Antibody variants against ATP-dependent DNA helicase II

The target is ATP-dependent DNA helicase II from Actinomycetota, possibly just one domain of it, and the binder is an antibody Fv.

Target sequence: MKPRASGQRRVIPGSPFNVPDPGPGESYDIDDQVVHDRHGLGRVIEKTGDHEVVVNFGSTCRRIPLPSTKLTKL

Starting design: VH: QVQLVQSGAEVKKPGSSVKVSCKASGYNFTDSAMHWVRQAPGQGLEWMGWIFPGFDLTQYNEKFKGRVTITADKSTSTAYMELSSLRSEDTAVYYCARRDNYRYYWGQGTTVTVSS VL: DIQMTQSPSSLSASVGDRVTITCKASQNVDDYFAWYQQKPGKAPKSLISSANRLQSGVPSRFSGSGSGTDFTLTISSLQPEDFATYFCQQDYDLRLTFGQGTKVEIK

Backbone model:
């Protein structure tokens, strides 16, 4: 069985600049608790496809595009 | 397949209340917000508020905050909007609307006529 | 609240004309922006979402452009069935606001 193809080679033998594979984007479900780097603790209240969540941070509700480096699932 | 079916037209006297229903089908009712929007004759659209039924969480347009109550019954997948202390300027078509992915699905509208 | 200002409030055009309607938001709404068509006695119909995403079943003569504060709806070749009122909408902060509408009349 042949290995999968092309486009994901990130290791160059001998190179000091190898870049780690990006991890899969965080998956969120409605009712998950989350922490946003700027807005703090929140709860996912809506999911719009795989591209966005709405999070209730208490004083505000915010649309957060996905994937987000600022949002962490607890 | 998403359907929002609203209650029938109402004629009301000033000072009374009206409660409009919006029965949802074709999606998981608790997974998205339900908005209420009205349109007076010859006028634009005016947002009244929303509910997230899974959390019983609401937000209102300040213009209506003292007079509007939005509720939901999860067992029947039905949202309600009640407007109290009716005035003649509350004569309008009232819509429920639900956001899914990149668009809104609208109910057929409920005409409320407030006449003295 | 975020105010949405449409221009023009009405216009008359002939079948086949290119029609352009603009909408300006009072503050940045990114691409959380939509265009609707409404015919008398009907609920609004979604045309464009996310500023430029054509909705299923909407003819390709409709297109949207812009981001941030300035948005445009274009009808490349006006058809008789396009007689309607058009509204812009933002949902940046989940508190919906709408433009006042643009009535398009066919000459």
């Amino acid at each position: 069985m042949k290995p999968r193809a092309s486009g994901q080679r990130r290791v160059i033998p001998g190179s000091p600049f190898n870049v780690p594979d990006p991890g899969p984007g965080e998956s969120y479900d409605i009712d998950d608790q989350v922490v946003h780097d700027r807005h703090g603790l929140g709860r996912v209240i809506e999911k719009t496809g795989d591209h966005e969540v709405v999070v209730n941070f208490g004083s505000t509700c915010r649309r957060i595009p996905l994937p987000s480096t600022k949002l962490t699932k607890l | 397949q998403v359907q929002l079916v609203q209650s029938g037209a109402e004629v009301k006297k000033p000072g009374s209340s009206v409660k409009v229903s919006c029965k949802a089908s074709g999606y998981n009712f608790t997974d998205s917000a339900m908005h209420w929007v009205r349109q007076a004759p010859g006028q634009g659209l005016e947002w009244m508020g929303w509910i997230f039924p899974g959390f019983d969480l609401t937000q209102y347009n300040e213009k209506f905050k003292g007079r509007v109550t939005i509720t939901a019954d999860k067992s029947t997948s039905t949202a309600y909007m009640e407007l109290s202390s009716l005035r003649s300027e509350d004569t309008a078509v009232y819509y429920c609307a639900r956001r899914d992915n990149y668009r809104y699905y609208w109910g057929q509208g409920t005409t409320v006529t407030v006449s003295s | 609240d975020i105010q949405m200002t449409q221009s023009p409030s009405s216009l008359s055009a002939s079948v086949g004309d290119r029609v352009t309607i603009t909408c300006k938001a009072s503050q940045n709404v990114d691409d959380y922006f939509a265009w609707y068509q409404q015919k008398p006695g009907k609920a609004p119909k979604s045309l464009i979402s996310s500023a430029n995403r054509l909705q299923s079943g909407v003819p390709s003569r409709f297109s949207g452009s812009g981001s941030g504060t300035d948005f445009t709806l274009t009808i490349s070749s006006l058809q008789p069935e396009d007689f309607a009122t058009y509204f812009c909408q933002q949902d940046y902060d989940l508190r919906l606001t709408f433009g006042q509408g643009t009535k398009v009349e066919i000459k």

The site lies mostly on strands, which carry the target's hydrophobic I45 and V54, acidic E46 and E52, and basic R62 and R63. Loops add residues such as I30 and S59. Numbering runs sequentially along each chain, and antibody residues are marked heavy or light.

Every structure here is computed, and every verdict on binding is drawn from those models rather than measured. Each variant is compared with the template, the best design so far, which at first is the starting design.

Heavy F52, in CDR-H2, rests against target I45 and E46. Does changing F to L at heavy position 52 enhance affinity over the template?

Prediction: No, it is greatly diminished. The model cannot place the antibody with confidence. The smaller side chain may cover the strand too poorly in this setting, though there are no reliable contacts to confirm that.

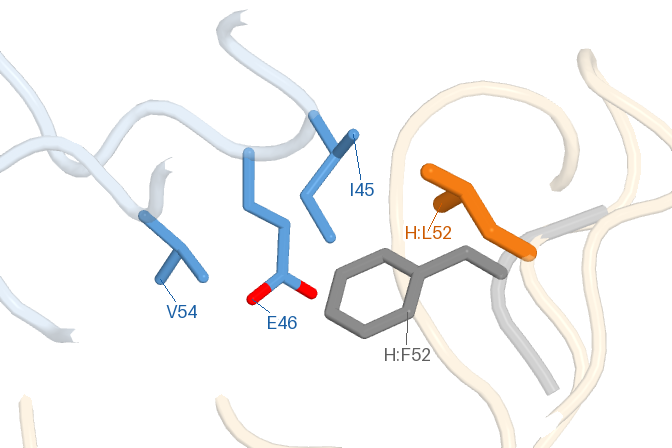
F to L at heavy position 52 beside target I45, E46 and V54, with the old side chain gray, the new one orange and target residues blue. Dashes in these pictures mark polar contacts in a single prediction; the text follows the consensus of the predictions, so the two can differ.

Heavy F55 lies against target I30, D31, R43 and I45, while heavy Y102 stacks against and hydrogen-bonds to target H51. Is it true that F to E at heavy position 55, with Y to K at heavy position 102, leaves binding unaffected?

Prediction: No, binding drops. Heavy E55 forms a salt bridge with target R43 but sits near the like-charged target D31, and heavy K102 only grazes H51. Heavy R99 also loses its bonds to target E46 and T48. Either change could be responsible.

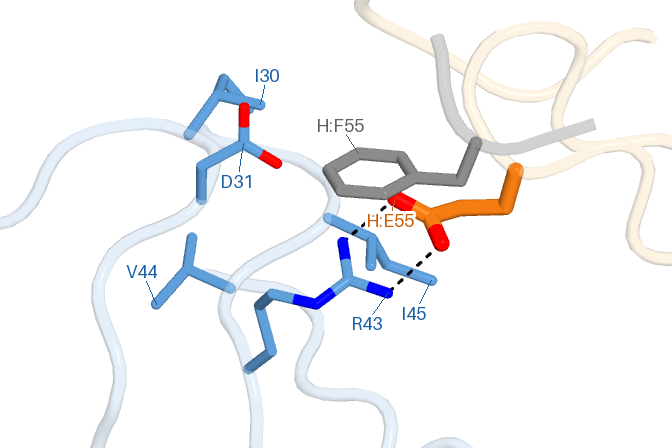
F to E at heavy position 55, with target I30, D31, R43, V44 and I45.

Does F to I at heavy position 52, where the ring meets target I45 and E46, hold the target more firmly than the template does?

Prediction: No, far less firmly. The pose shifts, and heavy I52 keeps I45 but loses E46. A side chain that branches so near the backbone may be unable to span both.

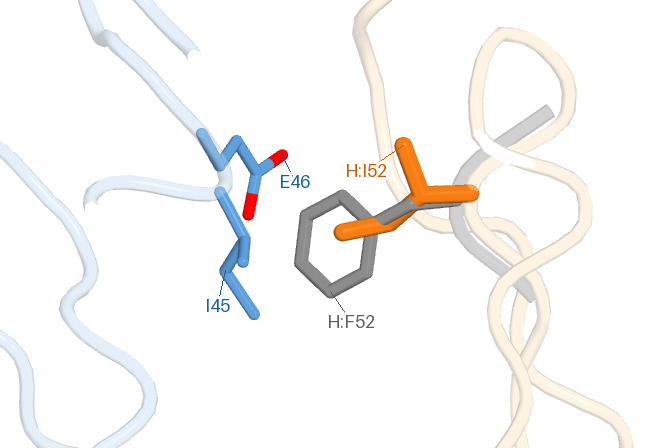
F to I at heavy position 52, with target I45 and E46 and the two designs overlaid.

Light L94, in CDR-L3, nestles against target V54 and R63. Does L to E at light position 94 strengthen or weaken binding?

Prediction: It weakens it sharply, and no dependable pose emerges. Although R63 offers an opposite charge, a carboxylate probably makes a poor neighbor for the nonpolar V54.

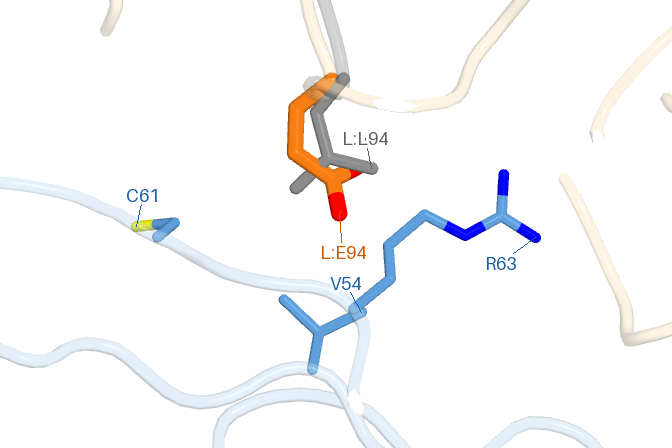
L to E at light position 94, with target V54, C61 and R63 and the two designs overlaid.

Heavy Y102, in CDR-H3, offers target H51 both a ring and a hydrogen bond. Does Y to L at heavy position 102 enhance affinity?

Prediction: No, it is diminished. The leucine makes no lasting contact, and hydrogen bonds from heavy A33 to target E46 and from heavy R99 to target T48 disappear. Tyrosine's reach and polar tip seem to matter here.

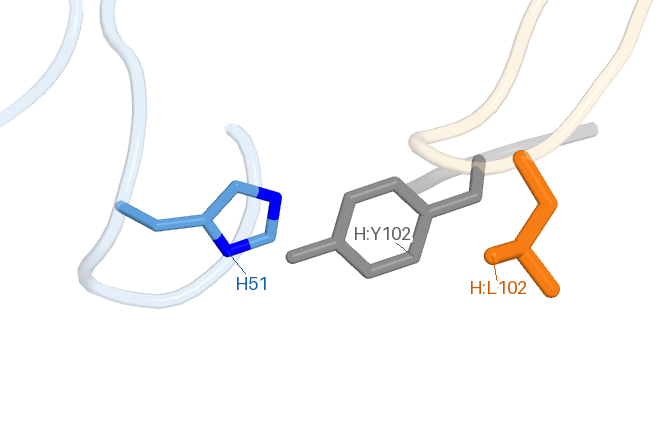
Y to L at heavy position 102, with target H51.

Light Y92 only brushes target R63. Is it true that Y to E at light position 92 leaves binding unaffected?

Prediction: No, binding rises. The pose shifts, and light E92 forms a salt bridge with target R62 and a backbone-to-backbone hydrogen bond with R63. Anchoring CDR-L3 to this basic strand appears to outweigh the loss of CDR-H1 contacts with target I30 and E46. This variant becomes the template.

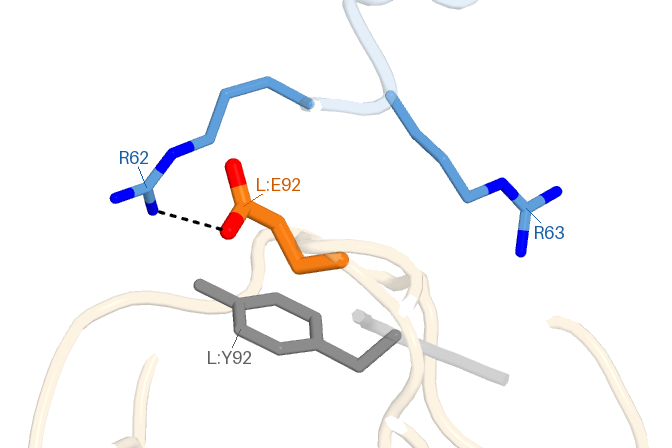
Y to E at light position 92, with target R62 and R63.

Heavy R99 forms salt bridges with target E46 and E52 but also lies against the like-charged R63. Does R to Y at heavy position 99 hold the target more firmly?

Prediction: No, far less firmly. The tyrosine hydrogen-bonds to target E52 and R4 and still touches R63, but both salt bridges are gone. In this template they may be worth more than relief from the repulsion.

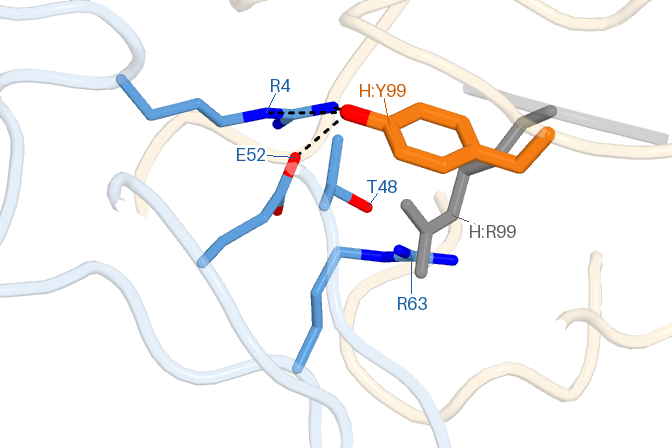
R to Y at heavy position 99, with target R4, T48, E52 and R63 and the two designs overlaid.

Heavy N101 leans on target T48. Does N to Y at heavy position 101 strengthen or weaken binding?

Prediction: Neither; binding stays about the same. The ring touches the same threonine and finds no new partner, so the template is kept.

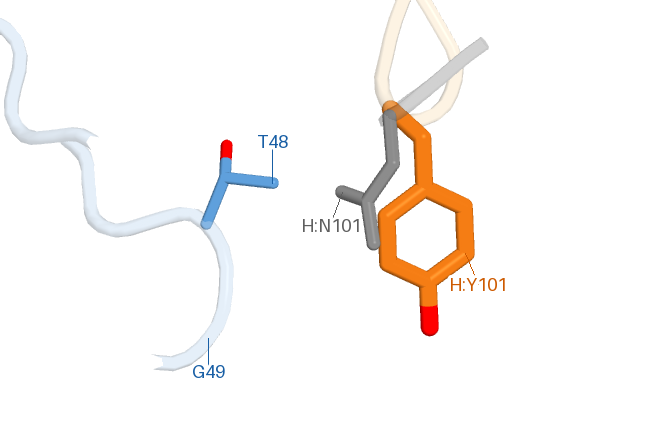
N to Y at heavy position 101, with target T48 and G49.

Light D91 lies against target R63 and forms a salt bridge with it. Does D to Q at light position 91 enhance affinity?

Prediction: Yes, it is enhanced. Glutamine trades the salt bridge for a hydrogen bond to R63. Nearby, light D93 gains a salt bridge with target R62, and light L94 pairs its backbone with that of target C61. The loop seems to settle better along the strand, even though light R95 now approaches the like-charged R62. This variant becomes the template.

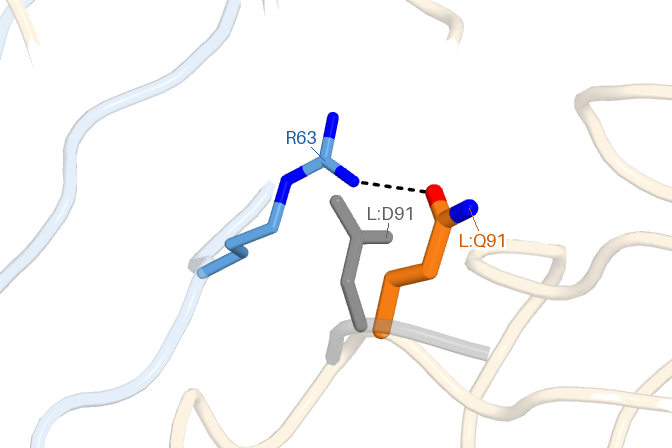
D to Q at light position 91, with target R63.

Heavy F52 covers target I45 and E46, and light L94 touches target V54, C61 and R63. Is it true that F to I at heavy position 52, with L to Y at light position 94, leaves binding unaffected?

Prediction: No, binding drops steeply, and the pose becomes uncertain. The isoleucine has already fared badly alone, so this says little about the tyrosine.

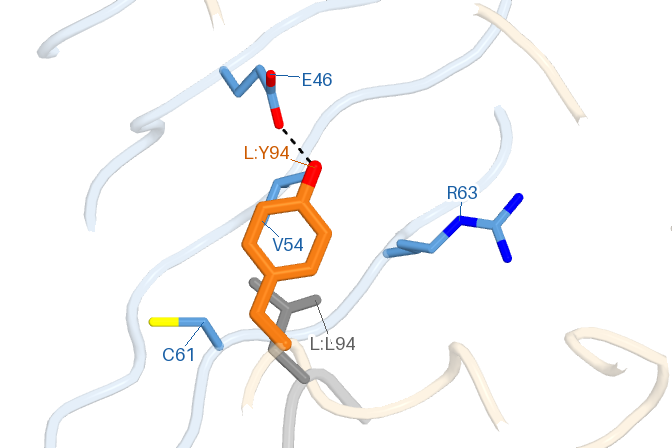
L to Y at light position 94, with target E46, V54, C61 and R63.

Heavy Q59 hydrogen-bonds to the backbone of target S59. Does Q to L at heavy position 59 hold the target more firmly?

Prediction: No, much less firmly. Leucine only skims target G58, S59 and T60. Having no polar group on its side chain, it probably leaves that loop's backbone without a partner.

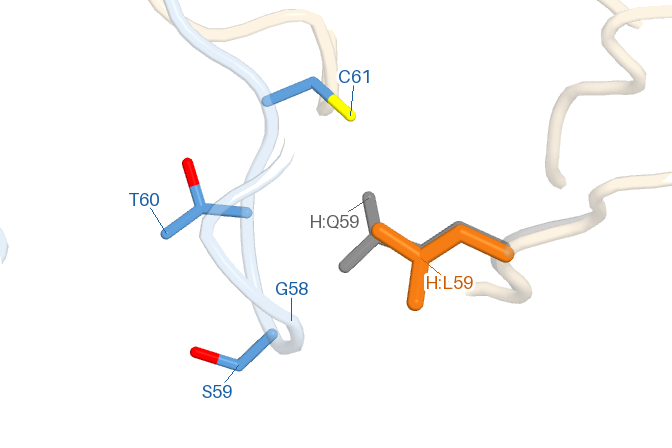
Q to L at heavy position 59, with target G58, S59, T60 and C61.

Heavy F52 sits on target I45 and E46, whereas light D31 has no lasting target contact. Does F to L at heavy position 52, with D to S at light position 31, strengthen or weaken binding?

Prediction: It strengthens it. Heavy L52 keeps both partners, and light S31 stays clear of the target. The backbone hydrogen bond from heavy A33 to target E46 returns and heavy Y102 rests on target H51 again, while heavy R99 loses its salt bridge to E46. Neither change can be credited alone. The same leucine fared badly in the starting design, so its effect apparently depends on the surrounding sequence. Both changes enter the template.

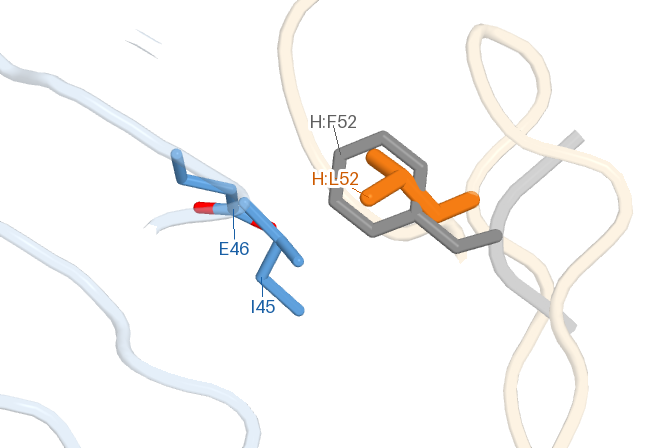
F to L at heavy position 52, with target I45 and E46.

Heavy Y104 grazes target R63, and light Y32 hydrogen-bonds to target E52 while lying across E52, R63, I64 and P65. Does Y to D at heavy position 104, with Y to Q at light position 32, enhance affinity?

Prediction: No, it is comparable. Heavy D104 has no steady partner. Light Q32 preserves the bond to E52 and the contacts with R63 and P65, which may be enough. The template stays.

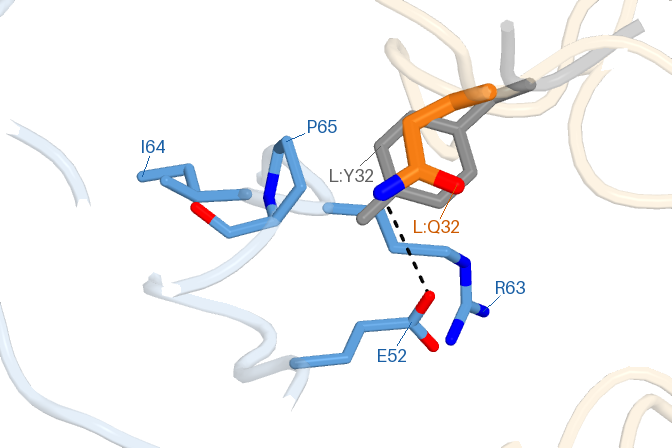
Y to Q at light position 32, with target E52, R63, I64 and P65.

Heavy L57 touches target I45, and light D93 forms a salt bridge with target R62. Is it true that L to S at heavy position 57, with D to G at light position 93, leaves binding unaffected?

Prediction: No, binding falls a long way, with no trustworthy pose. The pair removes a hydrophobic contact and a charge pair, and glycine may loosen CDR-L3, but these effects cannot be separated.

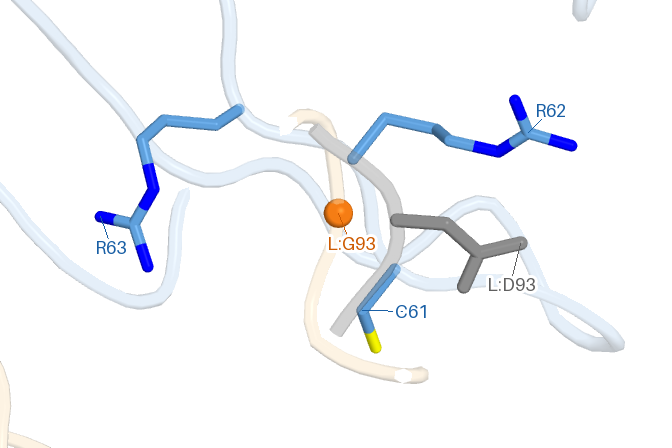
D to G at light position 93, with target C61, R62 and R63 and the two designs overlaid.

Heavy R99 now forms a salt bridge only with target E52 and still lies against R63. Does R to Y at heavy position 99 hold the target more firmly than this template does?

Prediction: No, about as firmly. The tyrosine hydrogen-bonds to E52 and rests against E52 and R63. With the E46 salt bridge already absent, there is plausibly less to lose than before. The template keeps its arginine.

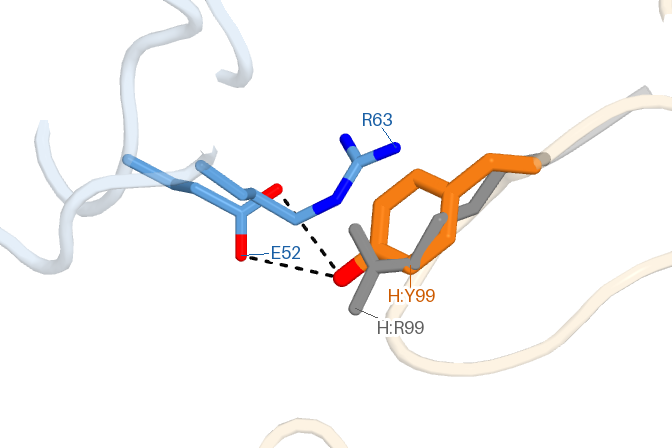
R to Y at heavy position 99, with target E52 and R63.

Heavy Y104 skims target R63, while light Y32 bonds to target E52 and covers R63 through P65. Does Y to I at heavy position 104, with Y to F at light position 32, strengthen or weaken binding?

Prediction: It weakens it greatly. Heavy I104 has no lasting contact, and light F32 keeps only R63 and P65. Heavy Y102 no longer rests on target H51, although heavy R99 regains its salt bridge to E46. This pair alone cannot show which change is at fault.

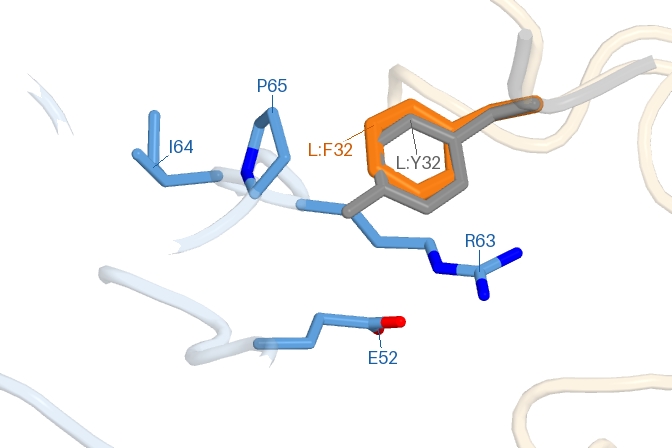
Y to F at light position 32, with target E52, R63, I64 and P65.

Does Y to F at light position 32 alone, removing the hydroxyl that bonds to target E52, enhance affinity?

Prediction: No, it is comparable, and the template stays. The ring still covers target E52, R63, I64 and P65, so the hydrogen bond looks dispensable. The previous loss therefore points to heavy I104, alone or in combination. Since aspartate there was tolerated alongside light Q32, isoleucine may disturb the loop's shape, though the contacts do not show this.

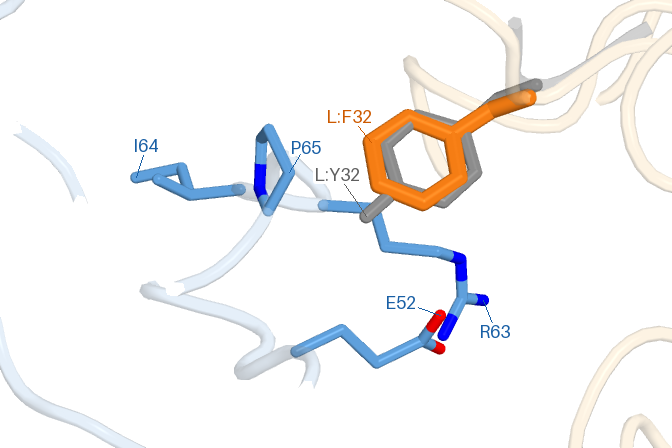
Y to F at light position 32, with target E52, R63, I64 and P65.

Heavy L52 lies on target I45 and E46. Is it true that L to Y at heavy position 52 leaves binding unaffected?

Prediction: Yes, essentially unaffected. Tyrosine keeps both contacts and hydrogen-bonds to E46, but heavy A33 loses its own bond to that residue, perhaps an even trade. The template is kept.

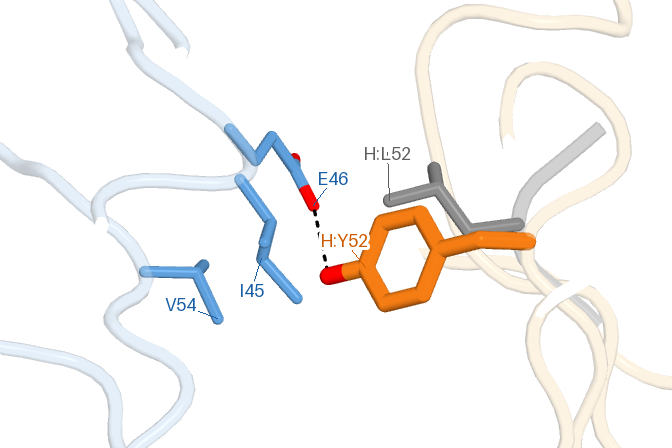
L to Y at heavy position 52, with target I45, E46 and V54.

The best design carries F to L at heavy position 52, D to S at light position 31, D to Q at light position 91 and Y to E at light position 92. Its modelled interface is confident, and it is predicted to bind far better than the starting design.

Final design: VH: QVQLVQSGAEVKKPGSSVKVSCKASGYNFTDSAMHWVRQAPGQGLEWMGWILPGFDLTQYNEKFKGRVTITADKSTSTAYMELSSLRSEDTAVYYCARRDNYRYYWGQGTTVTVSS VL: DIQMTQSPSSLSASVGDRVTITCKASQNVDSYFAWYQQKPGKAPKSLISSANRLQSGVPSRFSGSGSGTDFTLTISSLQPEDFATYFCQQQEDLRLTFGQGTKVEIK

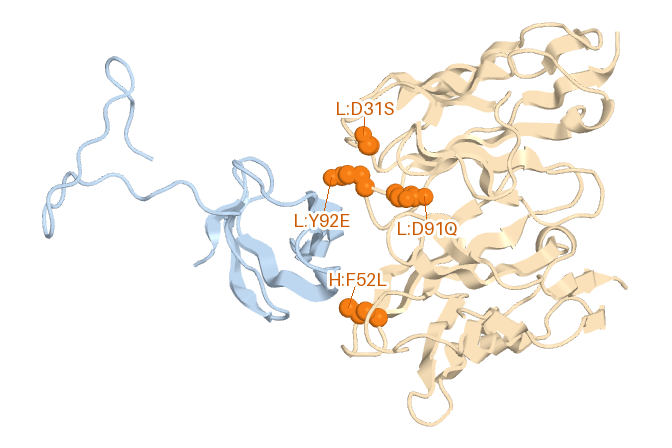
The whole final complex, with the target pale blue, the binder pale orange and side chains that differ from the start as orange spheres.

The predictions favor a CDR-L3 that pairs its backbone with the target strand from C61 to R63. That loop has neutral glutamine at light 91, acidic side chains at light 92 and 93 facing target R62, and leucine at light 94 against target V54. On the heavy chain they favor hydrophobic cover for target I45 from positions 52, 55 and 57, glutamine at 59 for the backbone of target S59, and tyrosine at 102 for target H51.

Some positions allow a choice. In the final setting, heavy 52 takes leucine or tyrosine, heavy 99 takes arginine or tyrosine, and light 32 takes tyrosine or phenylalanine. The predictions argue against isoleucine at heavy 52 and probably at heavy 104, leucine at heavy 59 or 102, and glutamate at light 94. Changes at heavy 52 and 99 fare differently in different templates, so each is best judged in the design that will carry it.